Designing a minibinder against the Rieske domain of a basil flavonoid hydroxylase

The target was the Rieske domain of chloroplastic flavonoid 8-hydroxylase 2 from sweet basil, Ocimum basilicum. Its binding site was made up of several strands, their neighbouring loops and a short helical stretch.

Target sequence: WYPVASVCDLDKRRPHGRKVIGIDVVVWWDRKENAWKVFDDTCPHRLAPLSEGRIDQWGRLQCVYHGWCFDGAGACKFIPQAPHHGPPVETSKKACVKGVYPSCVRNGIVWF

Starting sequence of the 64-residue minibinder: QRIENMSLDQVRELAELTIRLLRREGIHIDERIERYAREIRMYVRNGRIREARRVLMRMIEYLL

This is the structural model for those sequences.
Amino acid sequence: WYPVASVCDLDKRRPHGRKVIGIDVVVWWDRKENAWKVFDDTCPHRLAPLSEGRIDQWGRLQCVYHGWCFDGAGACKFIPQAPHHGPPVETSKKACVKGVYPSCVRNGIVWF
Amino acid sequence: QRIENMSLDQVRELAELTIRLLRREGIHIDERIERYAREIRMYVRNGRIREARRVLMRMIEYLL
């Protein structure tokens, strides 16, 4: 387990970017599961940092570039209603976040 | 993951981060944690990477 953030420094309303031993992660609050989540800080669509995005009105992590929304398991739940290609990418790969880490809180610290 | 590949700088980084986060939360840093931190600093200063990694792992296991 790696320490990443003190809960007292985290705002449940927005994602937070951290780097720990060369690993870029986003720490964000999933209100559906009432848990701090830790993902790779890379949106699978255009590799934008997820930490620069937002948490939408349904509690999903939304990428800043094309607005893809991810749930607490890293599954892409929404691609905005813009008329562009439906499922992403020319490959058969899923639109899921590539790195979803197990996470826990101990001693007020988020560990992943 | 790749703890066995951690450099001396990465061991120092994790140890310092752990202590900083505990202090940020106002958690009492007991004598055992202080001893682990001192041992890690000593091993890193002396280039003793395997010992530094081992003490870091013991400190983290104690906190979890």
């Amino acid at each position: 387990w790696y320490p990443v953030a003190s809960v007292c420094d985290l705002d449940k309303r927005r994602p937070h970017g951290r780097k720990v031993i060369g690993i870029d992660v986003v720490v964000w609050w999933d209100r559906k599961e009432n848990a701090w989540k830790v993902f790779d800080d890379t949106c699978p669509h255009r590799l934008a940092p997820l930490s620069e995005g937002r948490i939408d009105q349904w509690g999903r992590l939304q990428c800043v570039y094309h607005g893809w929304c991810f749930d607490g398991a890293g599954a892409c739940k929404f691609i905005p209603q813009a008329p562009h290609h439906g499922p992403p990418v020319e490959t058969s790969k899923k639109a899921c976040v590539k790195g979803v880490y197990p996470s826990c809180v101990r001693n007020g610290i988020v560990w992943f | 993951q790749r703890i066995e590949n951690m450099s001396l700088d990465q061991v120092r980084e994790l140890a310092e981060l752990t202590i900083r986060l505990l202090r940020r939360e106002g958690i009492h840093i007991d004598e055992r944690i202080e001893r682990y931190a001192r041992e890690i600093r000593m091993y890193v200063r002396n280039g003793r990477i395997r010992e530094a990694r081992r003490v870091l792992m013991r400190m983290i296991e104690y906190l979890l």

The binder's first helix ran from a hydrophobic patch on the target, formed by Tyr2, Pro3, Val20 and Ile21, past Ile109 to a more polar region spanning Ser6 to Asp9. Its third helix and C-terminus lay against target Trp111, with Trp1, Arg106 and Asn107 nearby.

All structures and outcomes here were computed rather than measured, with each effect judged from a predicted interface. At each step a script made one or more substitutions in the baseline, the best design so far.

Step 1, Met6Leu + Gln10Glu + Ile60Val, was predicted to strengthen binding greatly and became the baseline. In the binder's N-terminal loop, Leu6 grazed target Tyr2 and Ile21, where methionine had made no lasting contact. Glu10 in the first helix still rested on target Ile21, and Val60 in the third still met Trp111. These small contact changes did not explain so large a gain, and no single substitution could be credited.

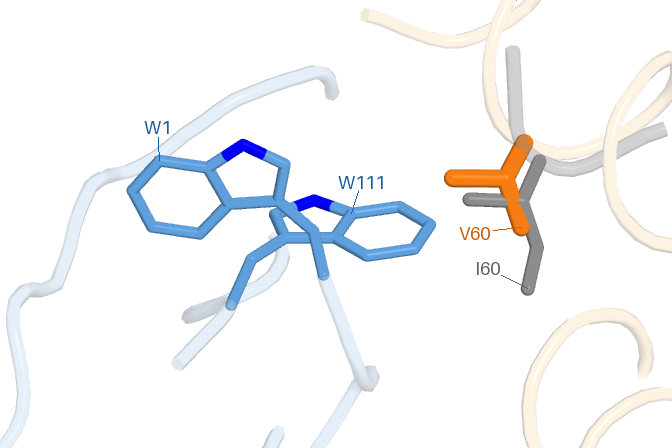
Ile60Val is shown by target Trp1 and Trp111, with the old side chain gray, the new one orange and target residues blue. In every panel, a dashed line is a polar contact in that particular model; the discussion ignores those that don't recur across predictions.

Step 2, Glu10Met + Glu13Ile + Glu25Ile, underperformed the baseline in silico. Binder positions 10 and 13 stayed against target Ile21, but the hydrogen bond from Glu13 to its backbone disappeared. Further along the first helix, Glu25 had hydrogen bonded to target Ser6 and the backbone of Val7 and Cys8; isoleucine only leaned on Ser6, Gly108 and Ile109. Losing these polar contacts probably outweighed the backbone hydrogen bonds gained elsewhere.

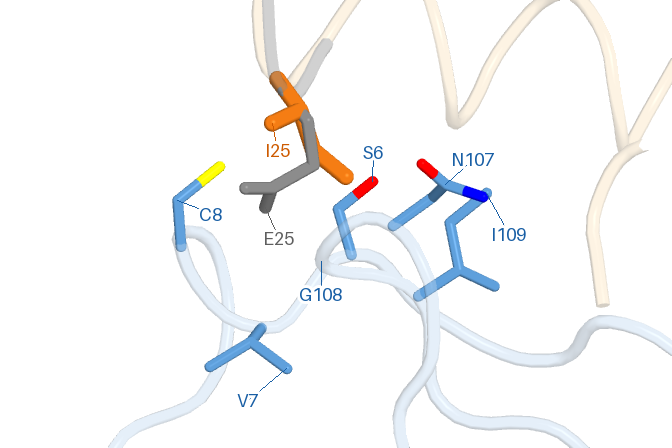
Glu25Ile is shown among target Ser6 to Cys8 and Asn107 to Ile109.

In step 3, Arg2Ile + Leu14Val + Arg24Val + Leu63Gln was predicted to bind far worse. In the baseline, binder Leu14 had covered target Tyr2 and Ile21, Arg24 had formed a salt bridge with Asp9, and Leu63 had lain on Trp111. Any of these could have suffered, but the variant could not be placed reliably, leaving its contacts unknown.

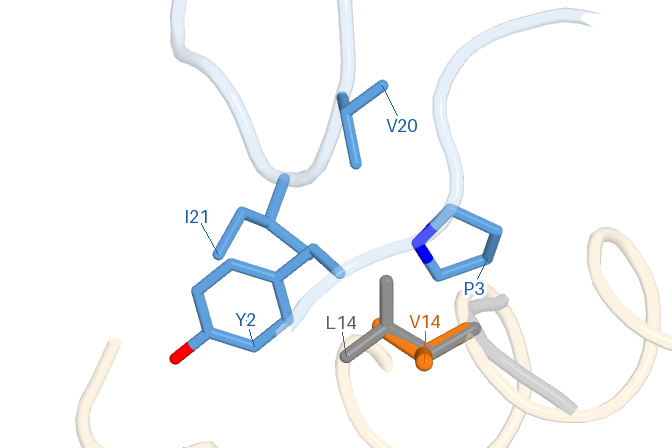
Leu14Val appears beside target Tyr2, Pro3, Val20 and Ile21.

Step 4, Glu13Leu + Leu22Ile + Leu63Ala, was predicted to destabilize the complex severely. Binder Leu13 lacked the hydrogen bond to target Ile21 and hardly reached that residue, while Ile22 only brushed Ile109. Ala63 retained the contacts with target Asn107 and Trp111. Binder His28 gained a hydrogen bond to Asn107, but Glu25 lost its bonds to the target backbone, suggesting a looser fit along the first helix.

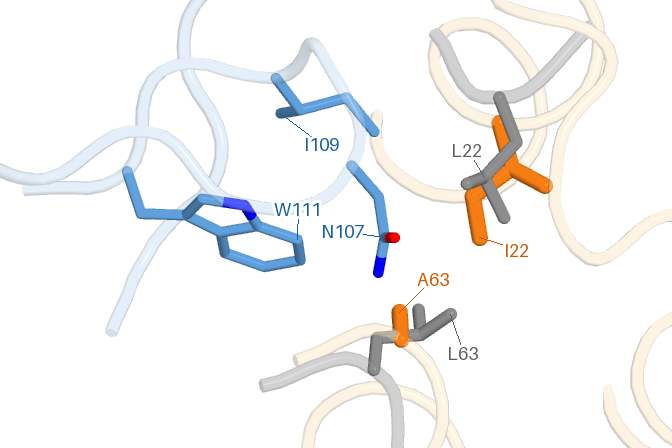
Leu63Ala and Leu22Ile are drawn with target Asn107, Ile109 and Trp111.

Arg2Pro, in step 5, left predicted binding about the same and was not kept. Both residues merely skimmed target Tyr2, so this loop side chain seemed to contribute little.

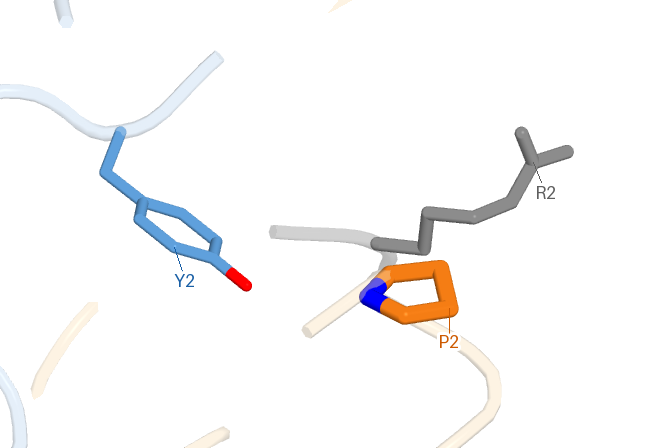
Arg2Pro is shown next to target Tyr2.

Step 6, Glu10Met + Glu13Phe + Arg24His + Leu63His, underperformed by a wide margin in silico. It replaced the binder side chains that had bonded to the backbone of target Ile21 and to Asp9, and made the partner of Trp111 more polar. No dependable pose emerged, so these remained only possible causes.

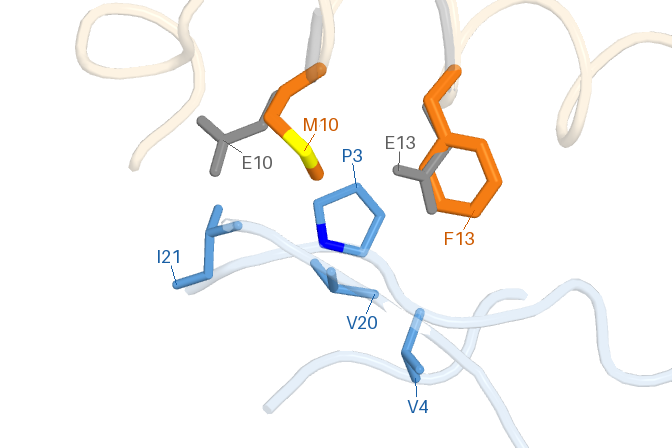
Glu13Phe and Glu10Met appear with target Pro3, Val4, Val20 and Ile21, the old binder overlaid on the new pose.

Step 7, Gln1Leu, was predicted to diminish binding sharply. The binder's N-terminal glutamine had no regular partner, whereas leucine settled against target Trp1 and Tyr2, and the backbone of binder Leu64 gained a hydrogen bond to Arg106. The contacts did not explain the loss: touching more of the target did not guarantee a better prediction.

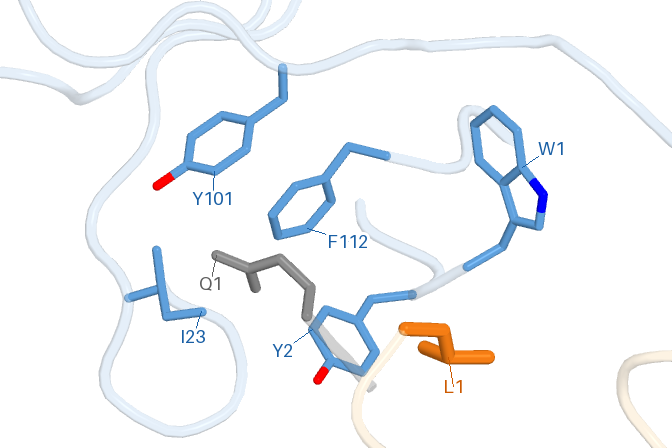
Gln1Leu is drawn with target Trp1, Tyr2, Ile23, Tyr101 and Phe112.

With Gln1Val + Glu10Ile + Glu25Tyr, in step 8, the design was predicted to bind far worse. Its position on the target was uncertain. Tyrosine probably could not reproduce the hydrogen bonds of binder Glu25 to target Ser6, Val7 and Cys8, although step 7 also made a hydrophobic first residue suspect.

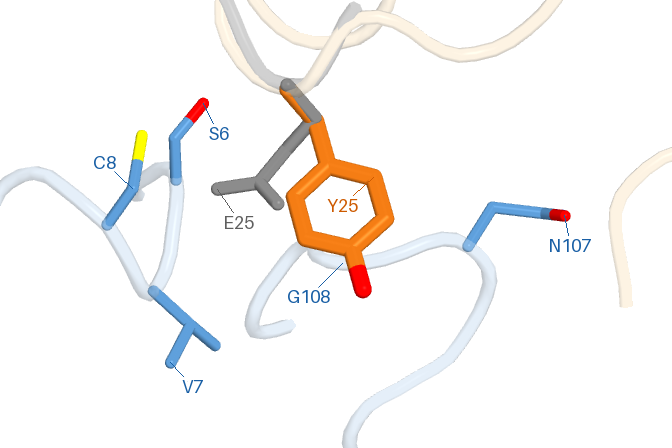
Glu25Tyr appears among target Ser6, Val7, Cys8, Asn107 and Gly108.

Step 9, Arg24Trp, was predicted to weaken binding. Tryptophan covered the same target residues as arginine, Ser6, Cys8 and Asp9, but its neutral ring could not form the salt bridge. Binder Leu21 also lost contact with Ser6. This single substitution suggested that a positive charge opposite Asp9 was worth more than aromatic bulk.

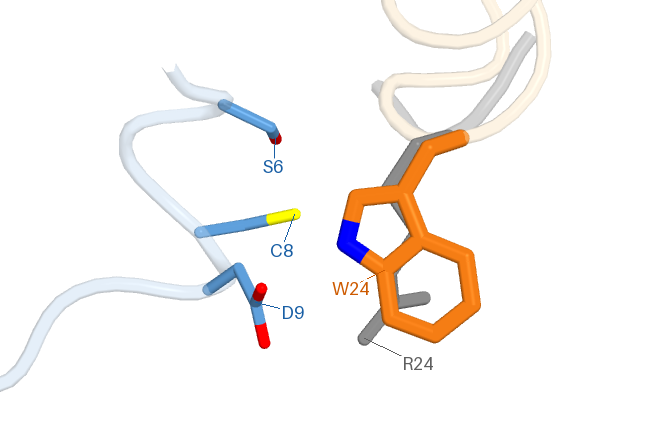
Arg24Trp is shown with target Ser6, Cys8 and Asp9.

In step 10, Gln1Pro + Val60Ile + Glu61Ala underperformed heavily in silico. Unlike glutamine, binder Pro1 lay against target Tyr2, Ile23 and Tyr101, and both it and Ile3 made backbone hydrogen bonds to Tyr2. Ile60 reached target Trp1 as well as Trp111, while position 61 stayed clear of the interface. As in step 7, new N-terminal contacts accompanied a loss without accounting for it.

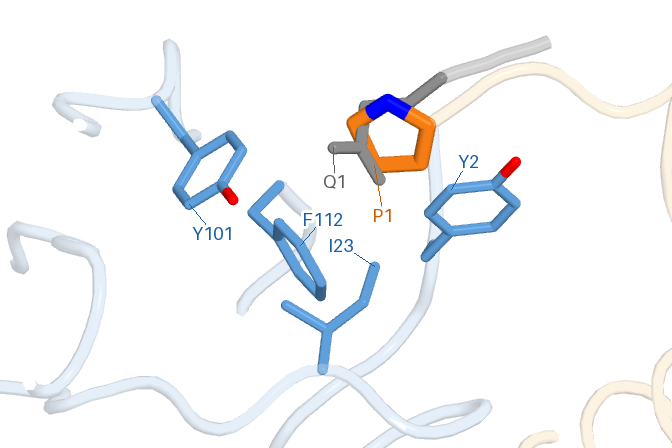
Gln1Pro is drawn beside target Tyr2, Ile23, Tyr101 and Phe112.

Step 11, Arg2Val + Leu6His + Leu21Ile, was predicted to destabilize the complex greatly. Binder Leu21 had occupied the middle of the site, on target Pro3, Ala5, Ser6 and Ile109. Isoleucine branches closer to the backbone and might have fitted poorly there, but with three substitutions and no trustworthy pose the cause stayed open.

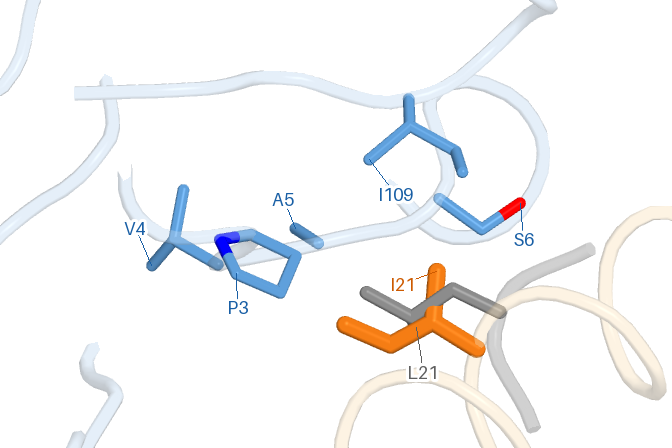
Leu21Ile appears with target Pro3 to Ser6 and Ile109.

Step 12, Glu13Leu + Leu14Ile + Arg24Met + Glu25Tyr, was predicted to bind worse. Binder Ile14 added a contact with target Pro3. However, Leu13 gave up the hydrogen bond to target Ile21, Met24 gave up the salt bridge to Asp9, and Tyr25 rested on Val7, Asn107 and Gly108 without glutamate's hydrogen bonds. Removing these polar anchors was the likely cost.

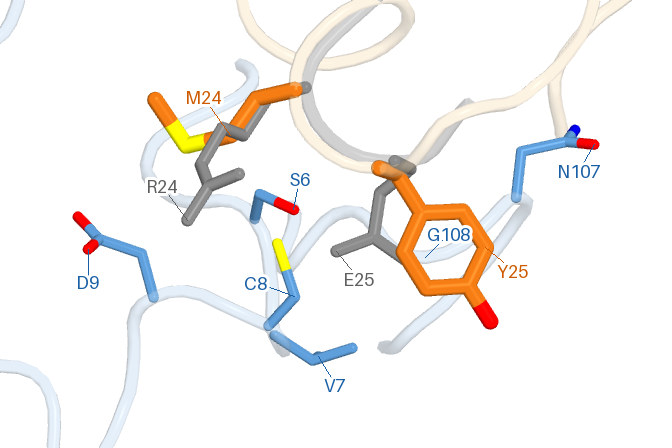
Glu25Tyr and Arg24Met are shown with target Ser6 to Asp9, Asn107 and Gly108.

Leu14Ile alone, in step 13, was predicted to boost binding and joined the baseline. Isoleucine kept leucine's contacts with target Tyr2 and Ile21 and also reached Pro3. The two side chains are isomers, so the gain probably came from a shape better matched to this hydrophobic patch. In step 12, the accompanying substitutions had apparently masked that benefit.

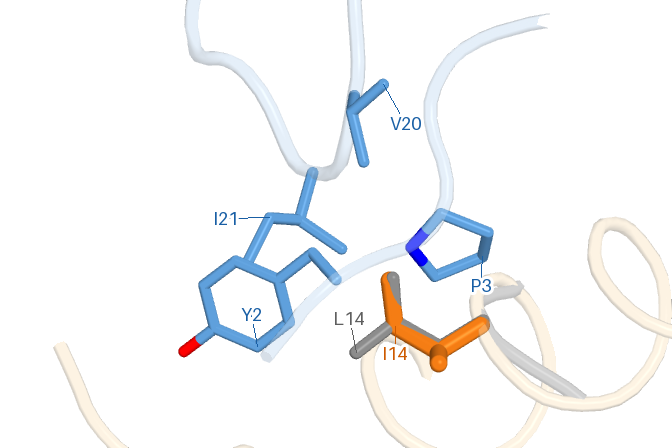
Leu14Ile is drawn with target Tyr2, Pro3, Val20 and Ile21.

Step 14, Arg2Met + Ser7Asn + Asp9Ser + Ile29Met, roughly matched the new baseline in silico and was set aside. Binder residue 2 now hydrogen bonded to target Tyr2 through its backbone, which methionine did just as arginine had. The other three positions had no persistent target contact before or after.

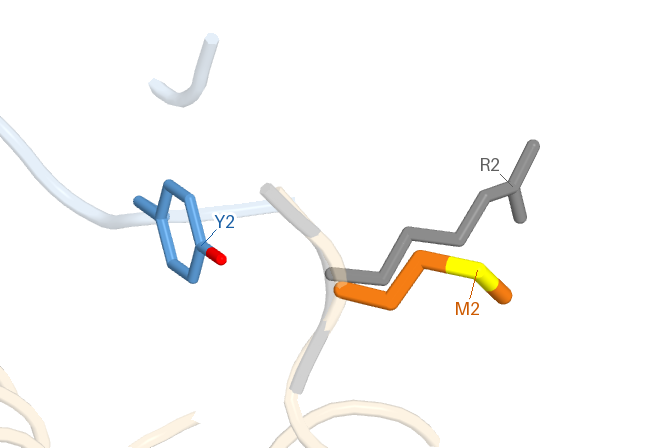
Arg2Met is shown beside target Tyr2.

Step 15, Leu21Met, was predicted to diminish binding. Methionine kept leucine's contacts with target Pro3, Val4, Ala5 and Ile109, but a backbone hydrogen bond replaced the packing against Ser6. Meanwhile binder Leu17 lost touch with Pro3, and Glu25 lost its hydrogen bond to Ser6. The longer, more flexible side chain seemed to unsettle its neighbours on the helix.

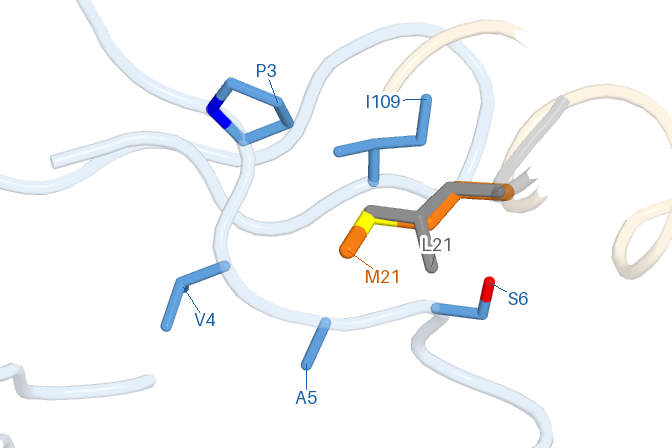
Leu21Met appears with target Pro3 to Ser6 and Ile109.

In step 16, Asn5His + Ser7Asn + Ile27Val + Arg58Glu outperformed the baseline in silico, and all four were carried forward. Only Val27, in the loop after the first helix, touched the target, resting on Asn107 as isoleucine had. Elsewhere, binder Arg2 gained packing against target Tyr2. The contacts offered little explanation, and the credit could not be divided.

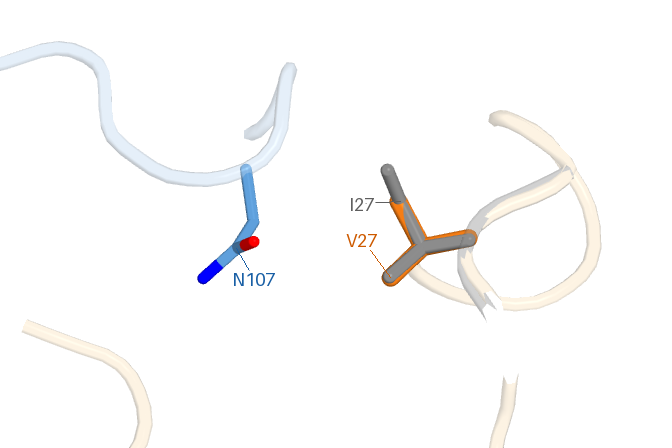
Ile27Val is drawn next to target Asn107.

Step 17, Arg2Met + Glu31Ser + Met57Glu, made no clear difference to predicted binding, so the baseline stood. Binder Met2 stayed against target Tyr2 and added a backbone hydrogen bond to it. Positions 31 and 57, in the second and third helices, remained off the interface.

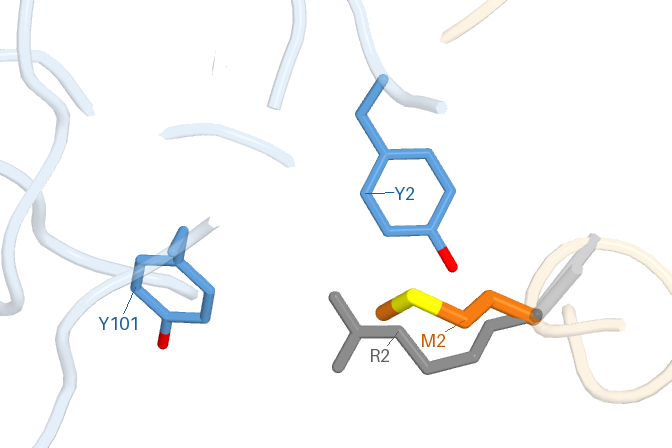
Arg2Met appears with target Tyr2 and Tyr101.

Glu34Gln, in step 18, was predicted to bind about as well as the baseline and was not adopted. Neither residue at this second-helix position engaged the target. Binder Gln1 picked up target Tyr2 and Tyr101 as Arg2 let go of Tyr2, an exchange with no evident effect.

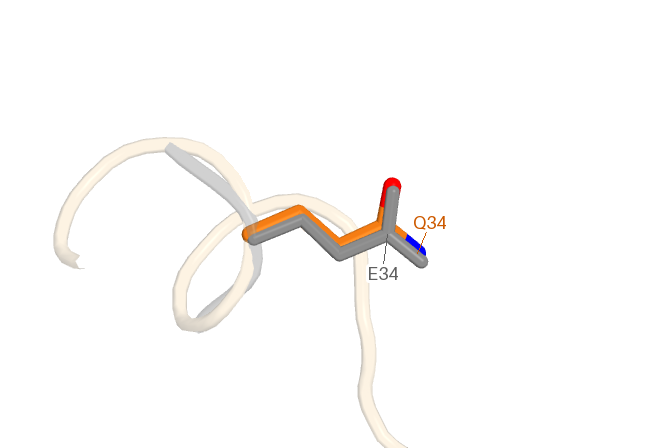
Glu34Gln is shown with no target residue near enough to draw.

Step 19, Glu61Ala, left predicted binding essentially unchanged and was also dropped. This third-helix position made no lasting target contact in either form. The result pointed to Gln1Pro or Val60Ile as the source of the loss in step 10, although the baseline had since changed.

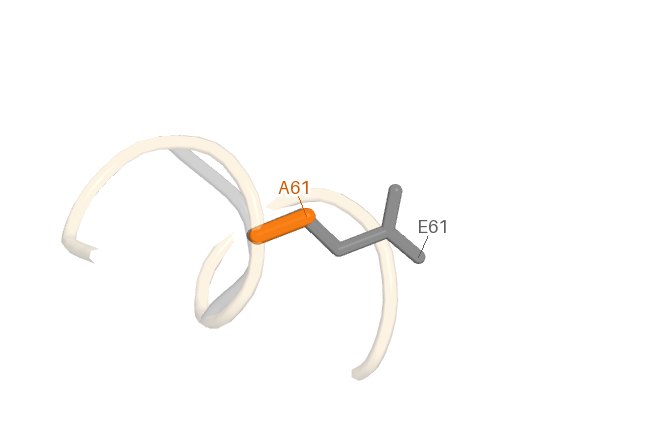
Glu61Ala is shown without target residues, none being close by.

The best design was the one from step 16, carrying Asn5His + Met6Leu + Ser7Asn + Gln10Glu + Leu14Ile + Ile27Val + Arg58Glu + Ile60Val. It was predicted to bind far better than the starting design, and its interface was modelled with confidence.

Final sequence: QRIEHLNLDEVREIAELTIRLLRREGVHIDERIERYAREIRMYVRNGRIREARRVLMEMVEYLL

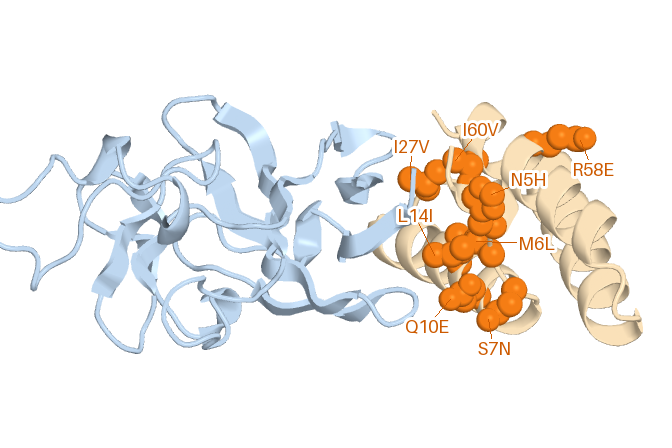
The whole final complex is shown with the target pale blue, the binder pale orange and side chains that differ from the start as orange spheres.

For this target, the predictions favored a binder helix with a closely fitted aliphatic face: Ile14 on target Tyr2, Pro3 and Ile21, Leu17 on Pro3 and Val20, Leu21 across Pro3 to Ser6 and Ile109, and Leu22 on Ile109. Shape appeared to matter, since isoleucine beat leucine at position 14 and leucine beat methionine at 21. A second hydrophobic group, binder Val60, Leu63 and Leu64, covered target Trp111. Binder Leu6, Glu10 and Val60 were favored as a set.

The predictions also favored polar anchors flanking the aliphatic face: binder Glu13 for the backbone of target Ile21, Arg24 for Asp9, and Glu25 for Ser6 and the backbone of Val7 and Cys8. Every variant that replaced one of these, or Leu63, underperformed in silico, although only Arg24 was tested alone. Binder positions 2, 34 and 61 tolerated the single substitutions tried. The predictions argued against trading the charged anchors for hydrophobic bulk, reshaping Leu21, or placing a nonpolar residue at the binder's first position.